# A nanobody against the helical face of HPr

The nanobody covers a helical surface of the phosphocarrier protein HPr from Lacrimispora, where alanine, valine and methionine side chains lie beside arginine and lysine.

Target sequence: MKTFDYTVKGQSGIHARPAVKLAMESQKYKSKIMIFLDGKIADASDVMAIMEMNIKFGDIIKVEMTGADEELAYKNLRNFLLNNLPN

Starting nanobody: QVQLQESGGGLVQAGGSLRLSCAASGTIFSAYFMGWYRQAPGKERELVAGIFSDGDTSYADSVKSRFTISRDNAKNTVYLQMNSLKPEDTAVYYCAAIDVRGGAREYWGQGTQVTVSS

The two are predicted to dock like this:
Amino acid sequence: MKTFDYTVKGQSGIHARPAVKLAMESQKYKSKIMIFLDGKIADASDVMAIMEMNIKFGDIIKVEMTGADEELAYKNLRNFLLNNLPN
Amino acid sequence: QVQLQESGGGLVQAGGSLRLSCAASGTIFSAYFMGWYRQAPGKERELVAGIFSDGDTSYADSVKSRFTISRDNAKNTVYLQMNSLKPEDTAVYYCAAIDVRGGAREYWGQGTQVTVSS
Repeated sequence: MKTFDYTVKGQSGIHARPAVKLAMESQKYKSKIMIFLDGKIADASDVMAIMEMNIKFGDIIKVEMTGADEELAYKNLRNFLLNNLPN
Repeated sequence: QVQLQESGGGLVQAGGSLRLSCAASGTIFSAYFMGWYRQAPGKERELVAGIFSDGDTSYADSVKSRFTISRDNAKNTVYLQMNSLKPEDTAVYYCAAIDVRGGAREYWGQGTQVTVSS
């Protein structure tokens, strides 16, 4: 199991467009990828679950990856969140 | 309440094309994110293409440049044009609608089978 924290930088948070892009990235990996915020949990491949998290600018989310490719998922997903979510 | 009905699936030779349609009934089609998902036997369901209310689109890398999603708000219909089909595109394709405003809700069609023979 690999985990990291990510501070949301997009001014609109992780709304519909970033949620779709995150789900499409997350589904590339065999690992189960979970997002945690304030007692809420979402599967990172599930667009609606991510949107229901109501993740806003400045929120700190925890990302947890478990599976055979968790090291690759960790590296790539961390870089994706830092570089690829629209504002 | 939204109901979705897919059509246009079938059997096609590798390299061929198909156009899937998803007809939506209900009140607020133009405000929804519309997506095409697929699920092959033994695999998890995958989001392959999506289109937002303003026409912005997103594609999975596995289908980029081969698949094109479009929407016709006047007909409450979403399309998936699938070109250069490969056997690995064989799956049940599902249309989904997600209300991206507050109180997010999702709706699913029954699915349409696409089979690509080599």

Every structure and binding outcome here comes from prediction; none has been measured. Numbering runs sequentially along each chain, without an antibody numbering scheme. All changes are in the nanobody, and HPr residues are marked "target". Each variant is built on and compared with the reference, the best design up to that point.

## CDR2 around target R17

Q: Does predicted binding go up, go down or stay flat after D56Y?

A: Up, and the variant becomes the reference. In CDR2, D56 forms a salt bridge with target R17, whereas tyrosine lies against that arginine. An aromatic ring can suit arginine's flat charged group, and nearby D54 is still there to supply a negative charge.

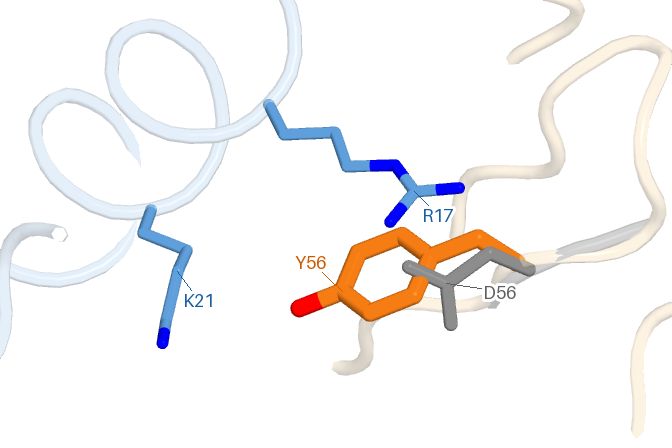
D56Y beside target R17 and K21, with the old side chain gray, the new one orange and target residues blue. In every panel, a dashed line is a polar contact in that particular model; the text counts only contacts that most of the models share.

Q: Is D54Y an upgrade over the reference?

A: No, it is a large predicted downgrade. D54 also forms a salt bridge with target R17, and with tyrosine here the complex cannot be modelled reliably. Losing the remaining aspartate partner of R17 may be responsible, as may the ring's bulk.

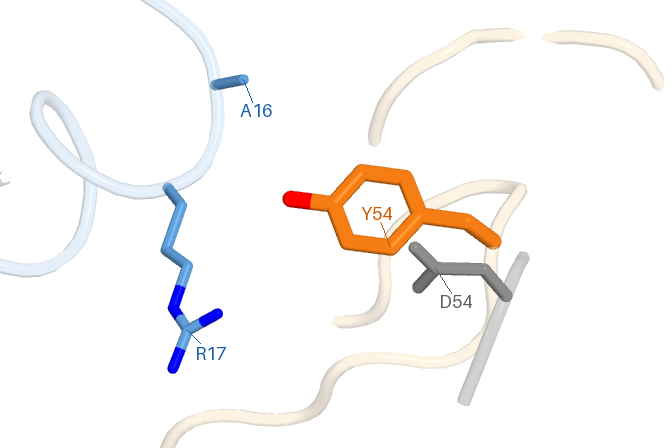
D54Y with target A16 and R17.

## The hydrophobic patch and its edge

Q: What verdict does I98L earn?

A: Favourable: predicted binding rises, and L98 joins Y56 in the reference. Isoleucine and leucine at this CDR3 position both contact target V47 and M48. Leucine branches farther from the backbone and may fit better, though the unchanged partners leave the reason open.

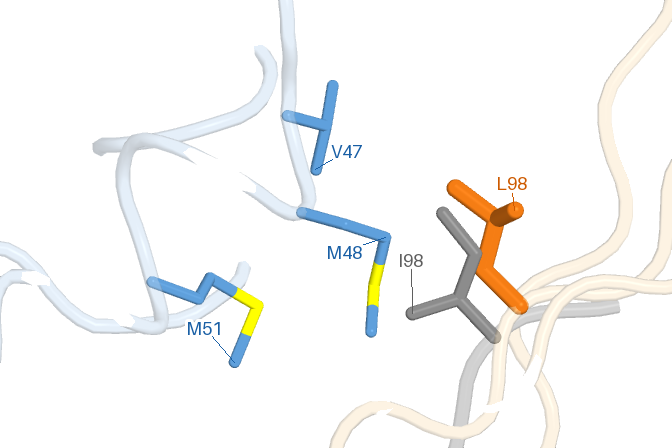
I98L with target V47, M48 and M51.

Q: Which way does predicted binding move after F52L?

A: Down. Leucine keeps this CDR2 phenylalanine's contacts with target A16, R17 and V20, but probably covers them less well than a flat ring. Elsewhere, Y32 and F33 gain contacts, while S58 leaves target M24 and Y56 loses a hydrogen bond that it makes to target K21 in the current reference.

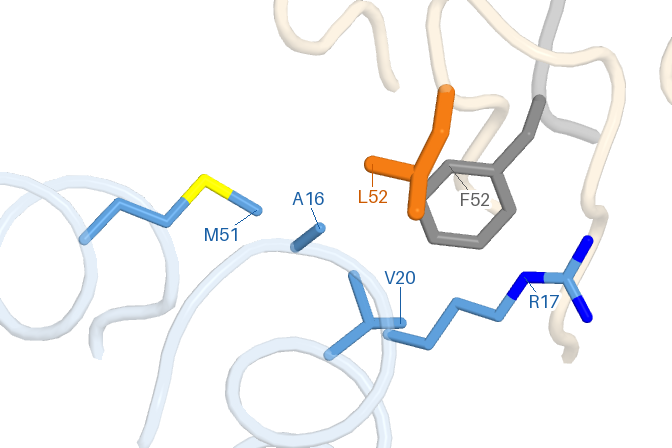
F52L with target A16, R17, V20 and M51.

Q: Does E106R improve on the reference?

A: No, predicted binding is far weaker. In CDR3, E106 touches target M48 and sits near the like charge of target D46. Arginine keeps M48, reaches target A49 and forms salt bridges with target D46 and E52. That looks attractive, but Y56 loses its bond to target K21 and D61 loses close contact with target K28, so the local gains may cost fit elsewhere.

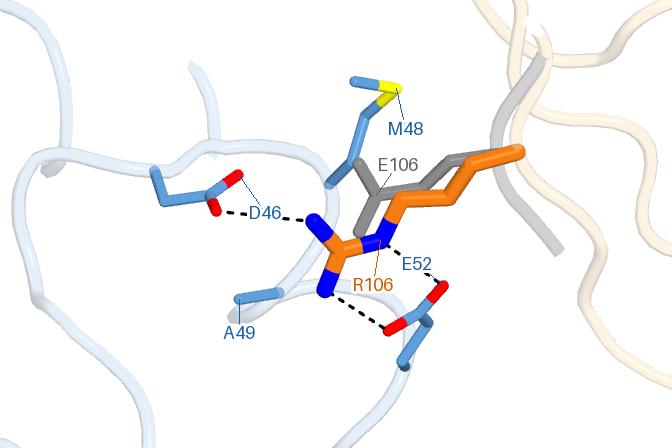
E106R with target D46, M48, A49 and E52, the old binder laid onto the new pose.

Q: How should F33H be judged?

A: Unfavourable, with a large fall in predicted binding. F33 in CDR1 rests against target V20, and so does histidine. The smaller, more polar ring is presumably a poorer partner for valine's hydrocarbon side chain.

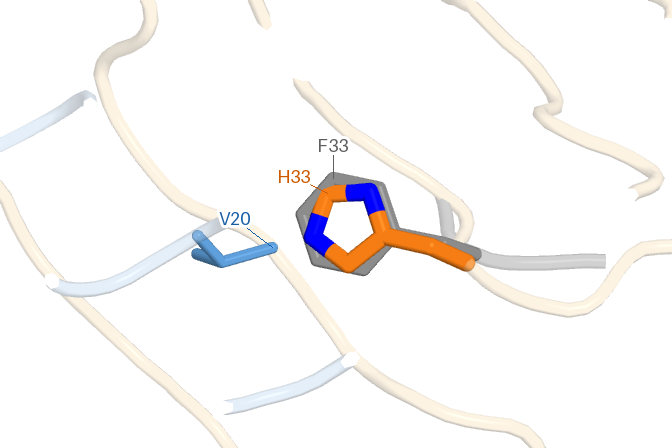
F33H with target V20.

## CDR1 and CDR2 along target V20 and M24

Q: Up, down or flat: what is expected of binding after G50K?

A: Sharply down. G50 in CDR2 only grazes target M24, and the lysine variant yields no trustworthy model of the complex. A long, charged side chain may find neither room nor a partner in this hydrophobic spot.

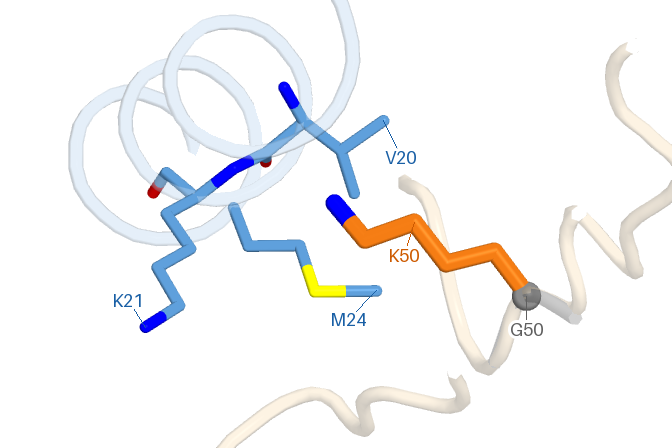
G50K with target V20, K21 and M24, the variant laid onto the earlier design's pose.

Q: Is Y56I an upgrade?

A: No, it is a sideways move in predicted binding, and Y56 stays. Isoleucine keeps the contact with target R17 but cannot hydrogen-bond to target K21. Neither that bond nor the aromatic ring seems essential.

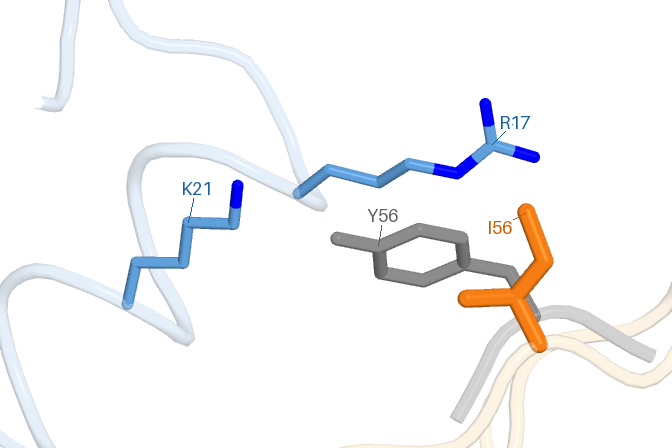
Y56I with target R17 and K21.

Q: What is the verdict on Y56D?

A: Neutral: predicted binding is about level, and the reference stands. Restoring aspartate trades the ring's contact with target R17 and its bond to target K21 for the original salt bridge. Tyrosine's earlier advantage does not reappear with L98 present, so it may be modest or depend on context.

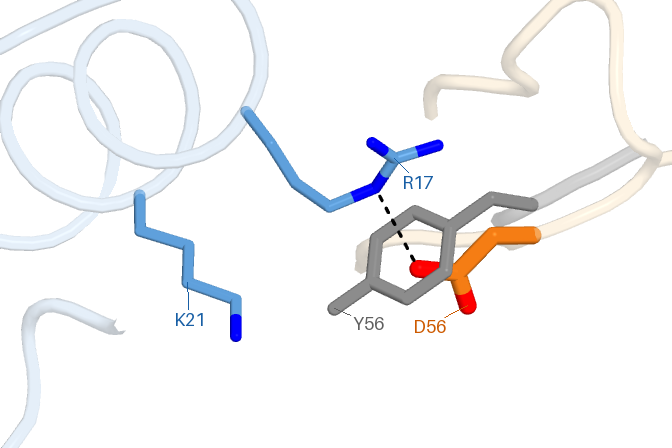
Y56D with target R17 and K21.

Q: Where does predicted binding go after G50Y?

A: Far down. Where glycine skims target M24, tyrosine presses against target V20. F33 gains a contact with target A16, and A104 loses one with target E52. Since lysine also fares badly here, crowding is a plausible cause.

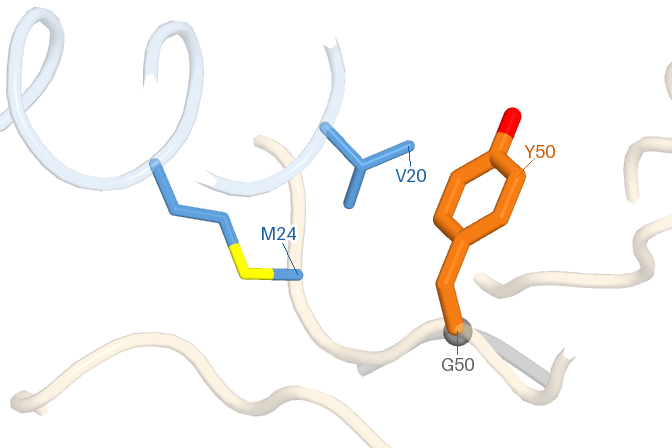
G50Y with target V20 and M24.

Q: Is F33W a step up from the reference?

A: No, it is a large step down in predicted binding. Tryptophan meets target V20 as phenylalanine does, while A104 loses touch with target E52. Taken with histidine, this suggests that the site needs phenylalanine's size and wholly nonpolar ring.

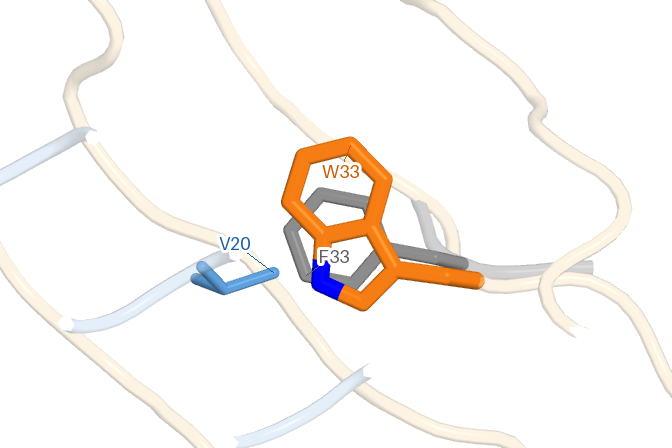
F33W with target V20.

Q: What verdict does F52M receive?

A: Unfavourable; predicted binding drops steeply. Methionine keeps target A16 and reaches target M51, but gives up the ring's contacts with target R17 and V20. Y56 also loses its bond to target K21. New contacts from Y32 and F33 apparently cannot compensate.

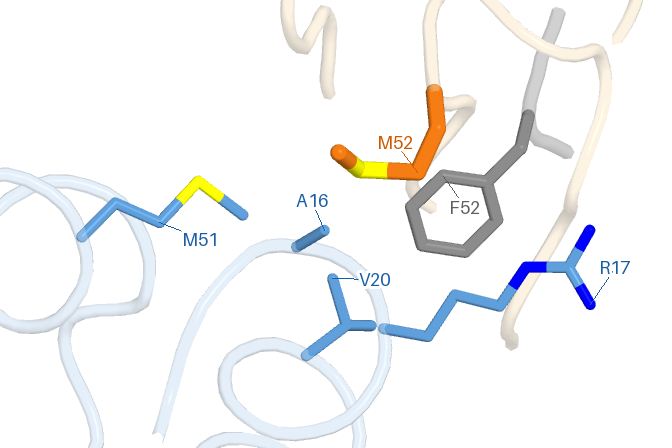
F52M with target A16, R17, V20 and M51.

Q: Does predicted binding rise, fall or hold after Y59R?

A: It falls. Both side chains at this CDR2 position only brush target M24, although the variant loses the bond between Y56 and target K21. Added positive charge near a lysine-bearing surface might matter, but the direct contacts do not explain the drop.

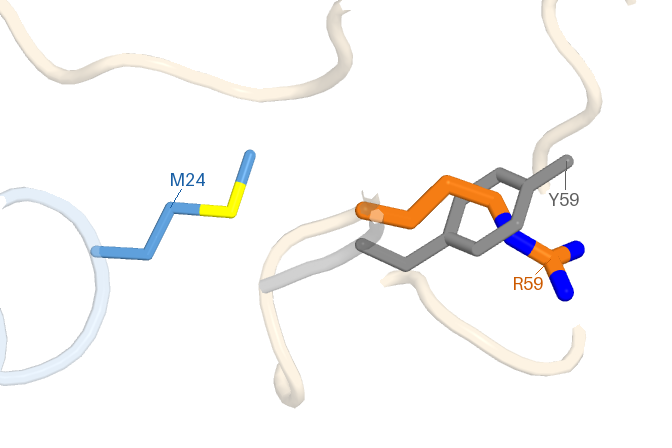
Y59R with target M24.

Q: Is F52Y an improvement?

A: No, the prediction is much worse. Phenylalanine nestles against target A16, R17 and V20, whereas the tyrosine variant cannot be placed with confidence. The only addition is a hydroxyl, which may lack space or a hydrogen-bond partner.

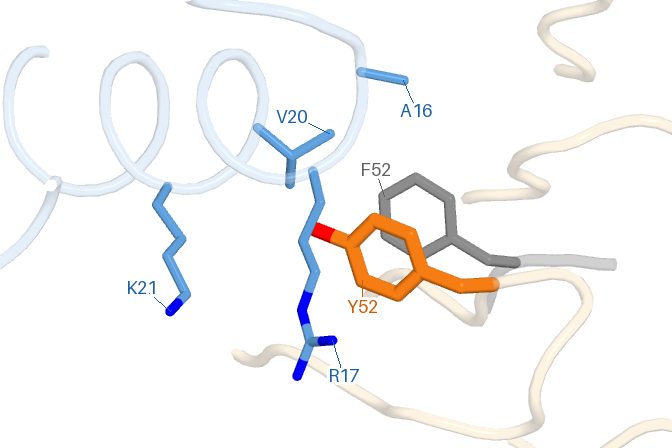
F52Y with target A16, R17, V20 and K21.

Q: How does G50A rate?

A: Neutral; predicted binding hardly moves, and G50 stays. Alanine keeps glycine's faint contact with target M24 and adds one with target V20. Y32 reaches target M51 and F33 reaches target V47, without evident benefit. There seems to be room for a methyl group, though not for lysine or tyrosine.

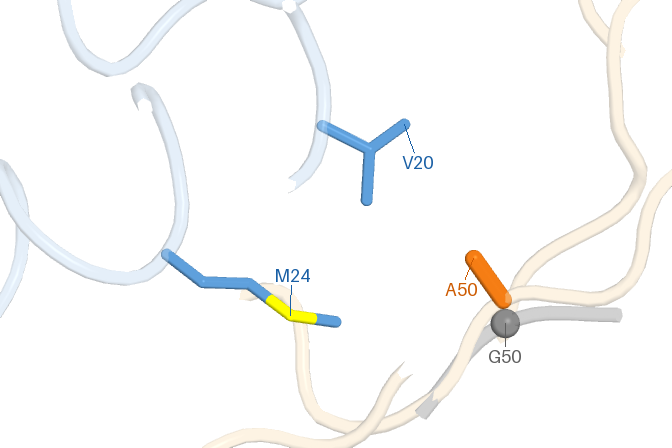
G50A with target V20 and M24.

## CDR3 and CDR2 across the interface

Q: Is predicted binding up, down or flat after A104G?

A: Up, and G104 joins Y56 and L98 in the reference. In CDR3, alanine sits against target E52, while glycine only just reaches target M48. Glycine's backbone freedom may let the loop settle better, but the contacts alone do not account for the gain.

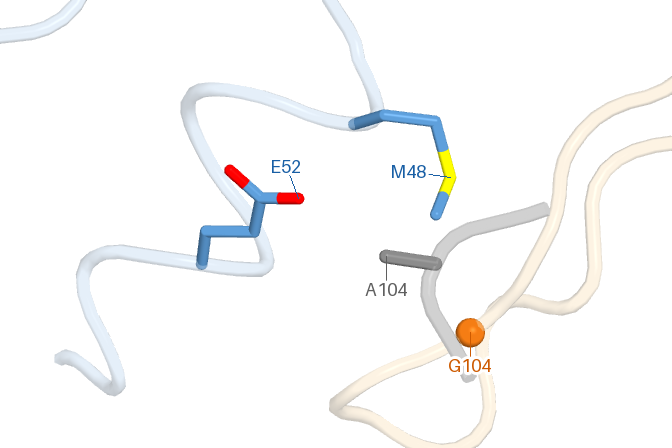
A104G with target M48 and E52.

Q: With G104 in place, is F52M an upgrade?

A: No, it is again a large predicted downgrade. Methionine trades target R17 and V20 for target M51, keeping A16. Y32 gains contacts, but L98 leaves target V47 and V100 leaves target A16. A flexible chain seems a poor substitute for the ring in either background.

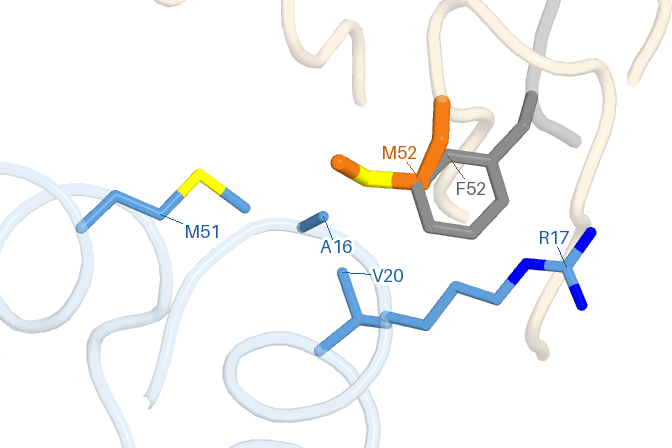
F52M with target A16, R17, V20 and M51.

Q: What is the call on S58M?

A: Neutral, with predicted binding about the same, so S58 is kept. This CDR2 serine touches target M24, while methionine extends across target R17, V20, K21 and M24. The cost of immobilising a long side chain may offset the extra contact.

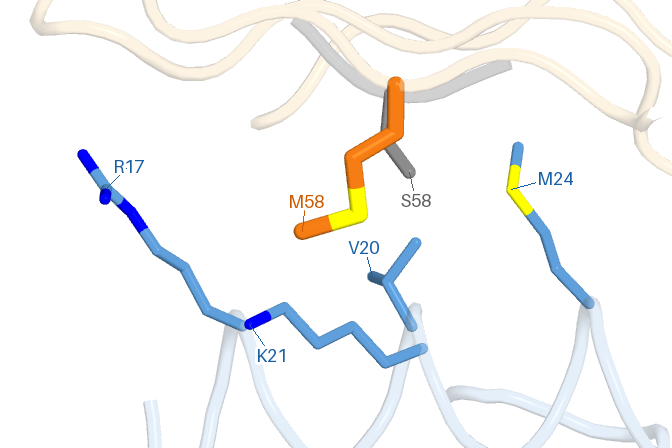
S58M with target R17, V20, K21 and M24.

Q: With G104 in place, which way does Y56D move predicted binding?

A: It stays flat, and Y56 is retained. Tyrosine here simply leans on target R17, and aspartate replaces that contact with a salt bridge. Either way of meeting the arginine appears to serve.

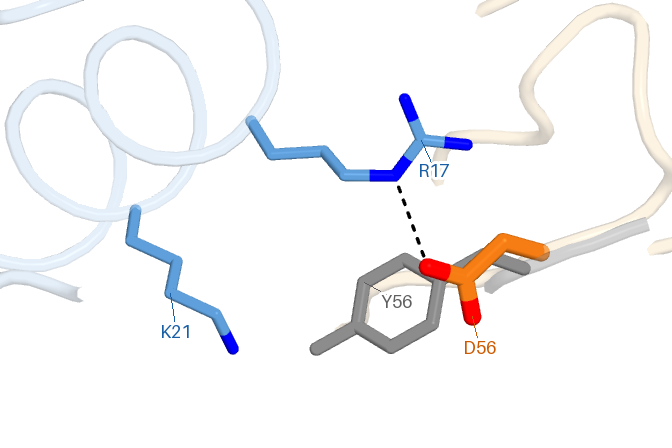
Y56D with target R17 and K21.

## What HPr wants from a binder

The best design overall carries D56Y/I98L/A104G. It is predicted to bind far better than the starting nanobody, and its interface is modelled with confidence.

Final nanobody: QVQLQESGGGLVQAGGSLRLSCAASGTIFSAYFMGWYRQAPGKERELVAGIFSDGYTSYADSVKSRFTISRDNAKNTVYLQMNSLKPEDTAVYYCAALDVRGGGREYWGQGTQVTVSS

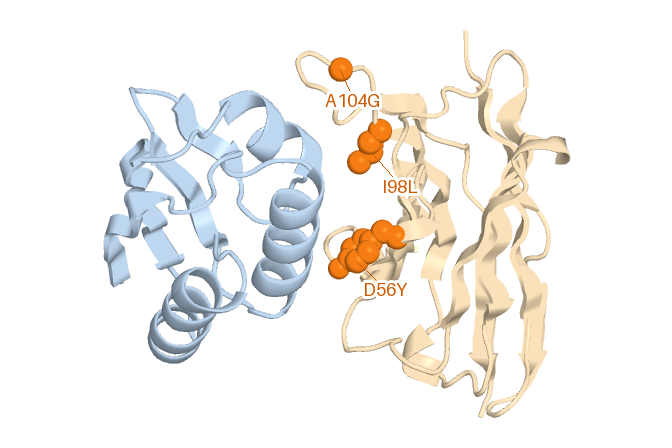
The final complex, with the target pale blue, the binder pale orange and the side chains of D56Y/I98L/A104G as orange spheres.

The predictions favor a core of two phenylalanines, F33 against target V20 and F52 against target A16, R17 and V20, with D54 forming a salt bridge to that arginine. Position 56 is more forgiving: tyrosine is retained, but isoleucine and aspartate do about as well in the later references. In CDR3, they favor leucine at 98 against target V47 and M48, and glycine at 104.

Other contacts complete the modelled interface but are untested by any change. V100 meets target A16, framework E46 touches target Q27, L47 rests on target M24 and hydrogen-bonds to Q27 through backbone, and D61 pairs with target K28.

The predictions favor keeping position 50 as small as glycine or alanine, and show no benefit from methionine at 58. They argue against replacing either phenylalanine, even with a similar ring, against tyrosine at 54, and against arginine at 59 or 106. On this surface, a well-fitting side chain appears to count for more than added contacts or salt bridges.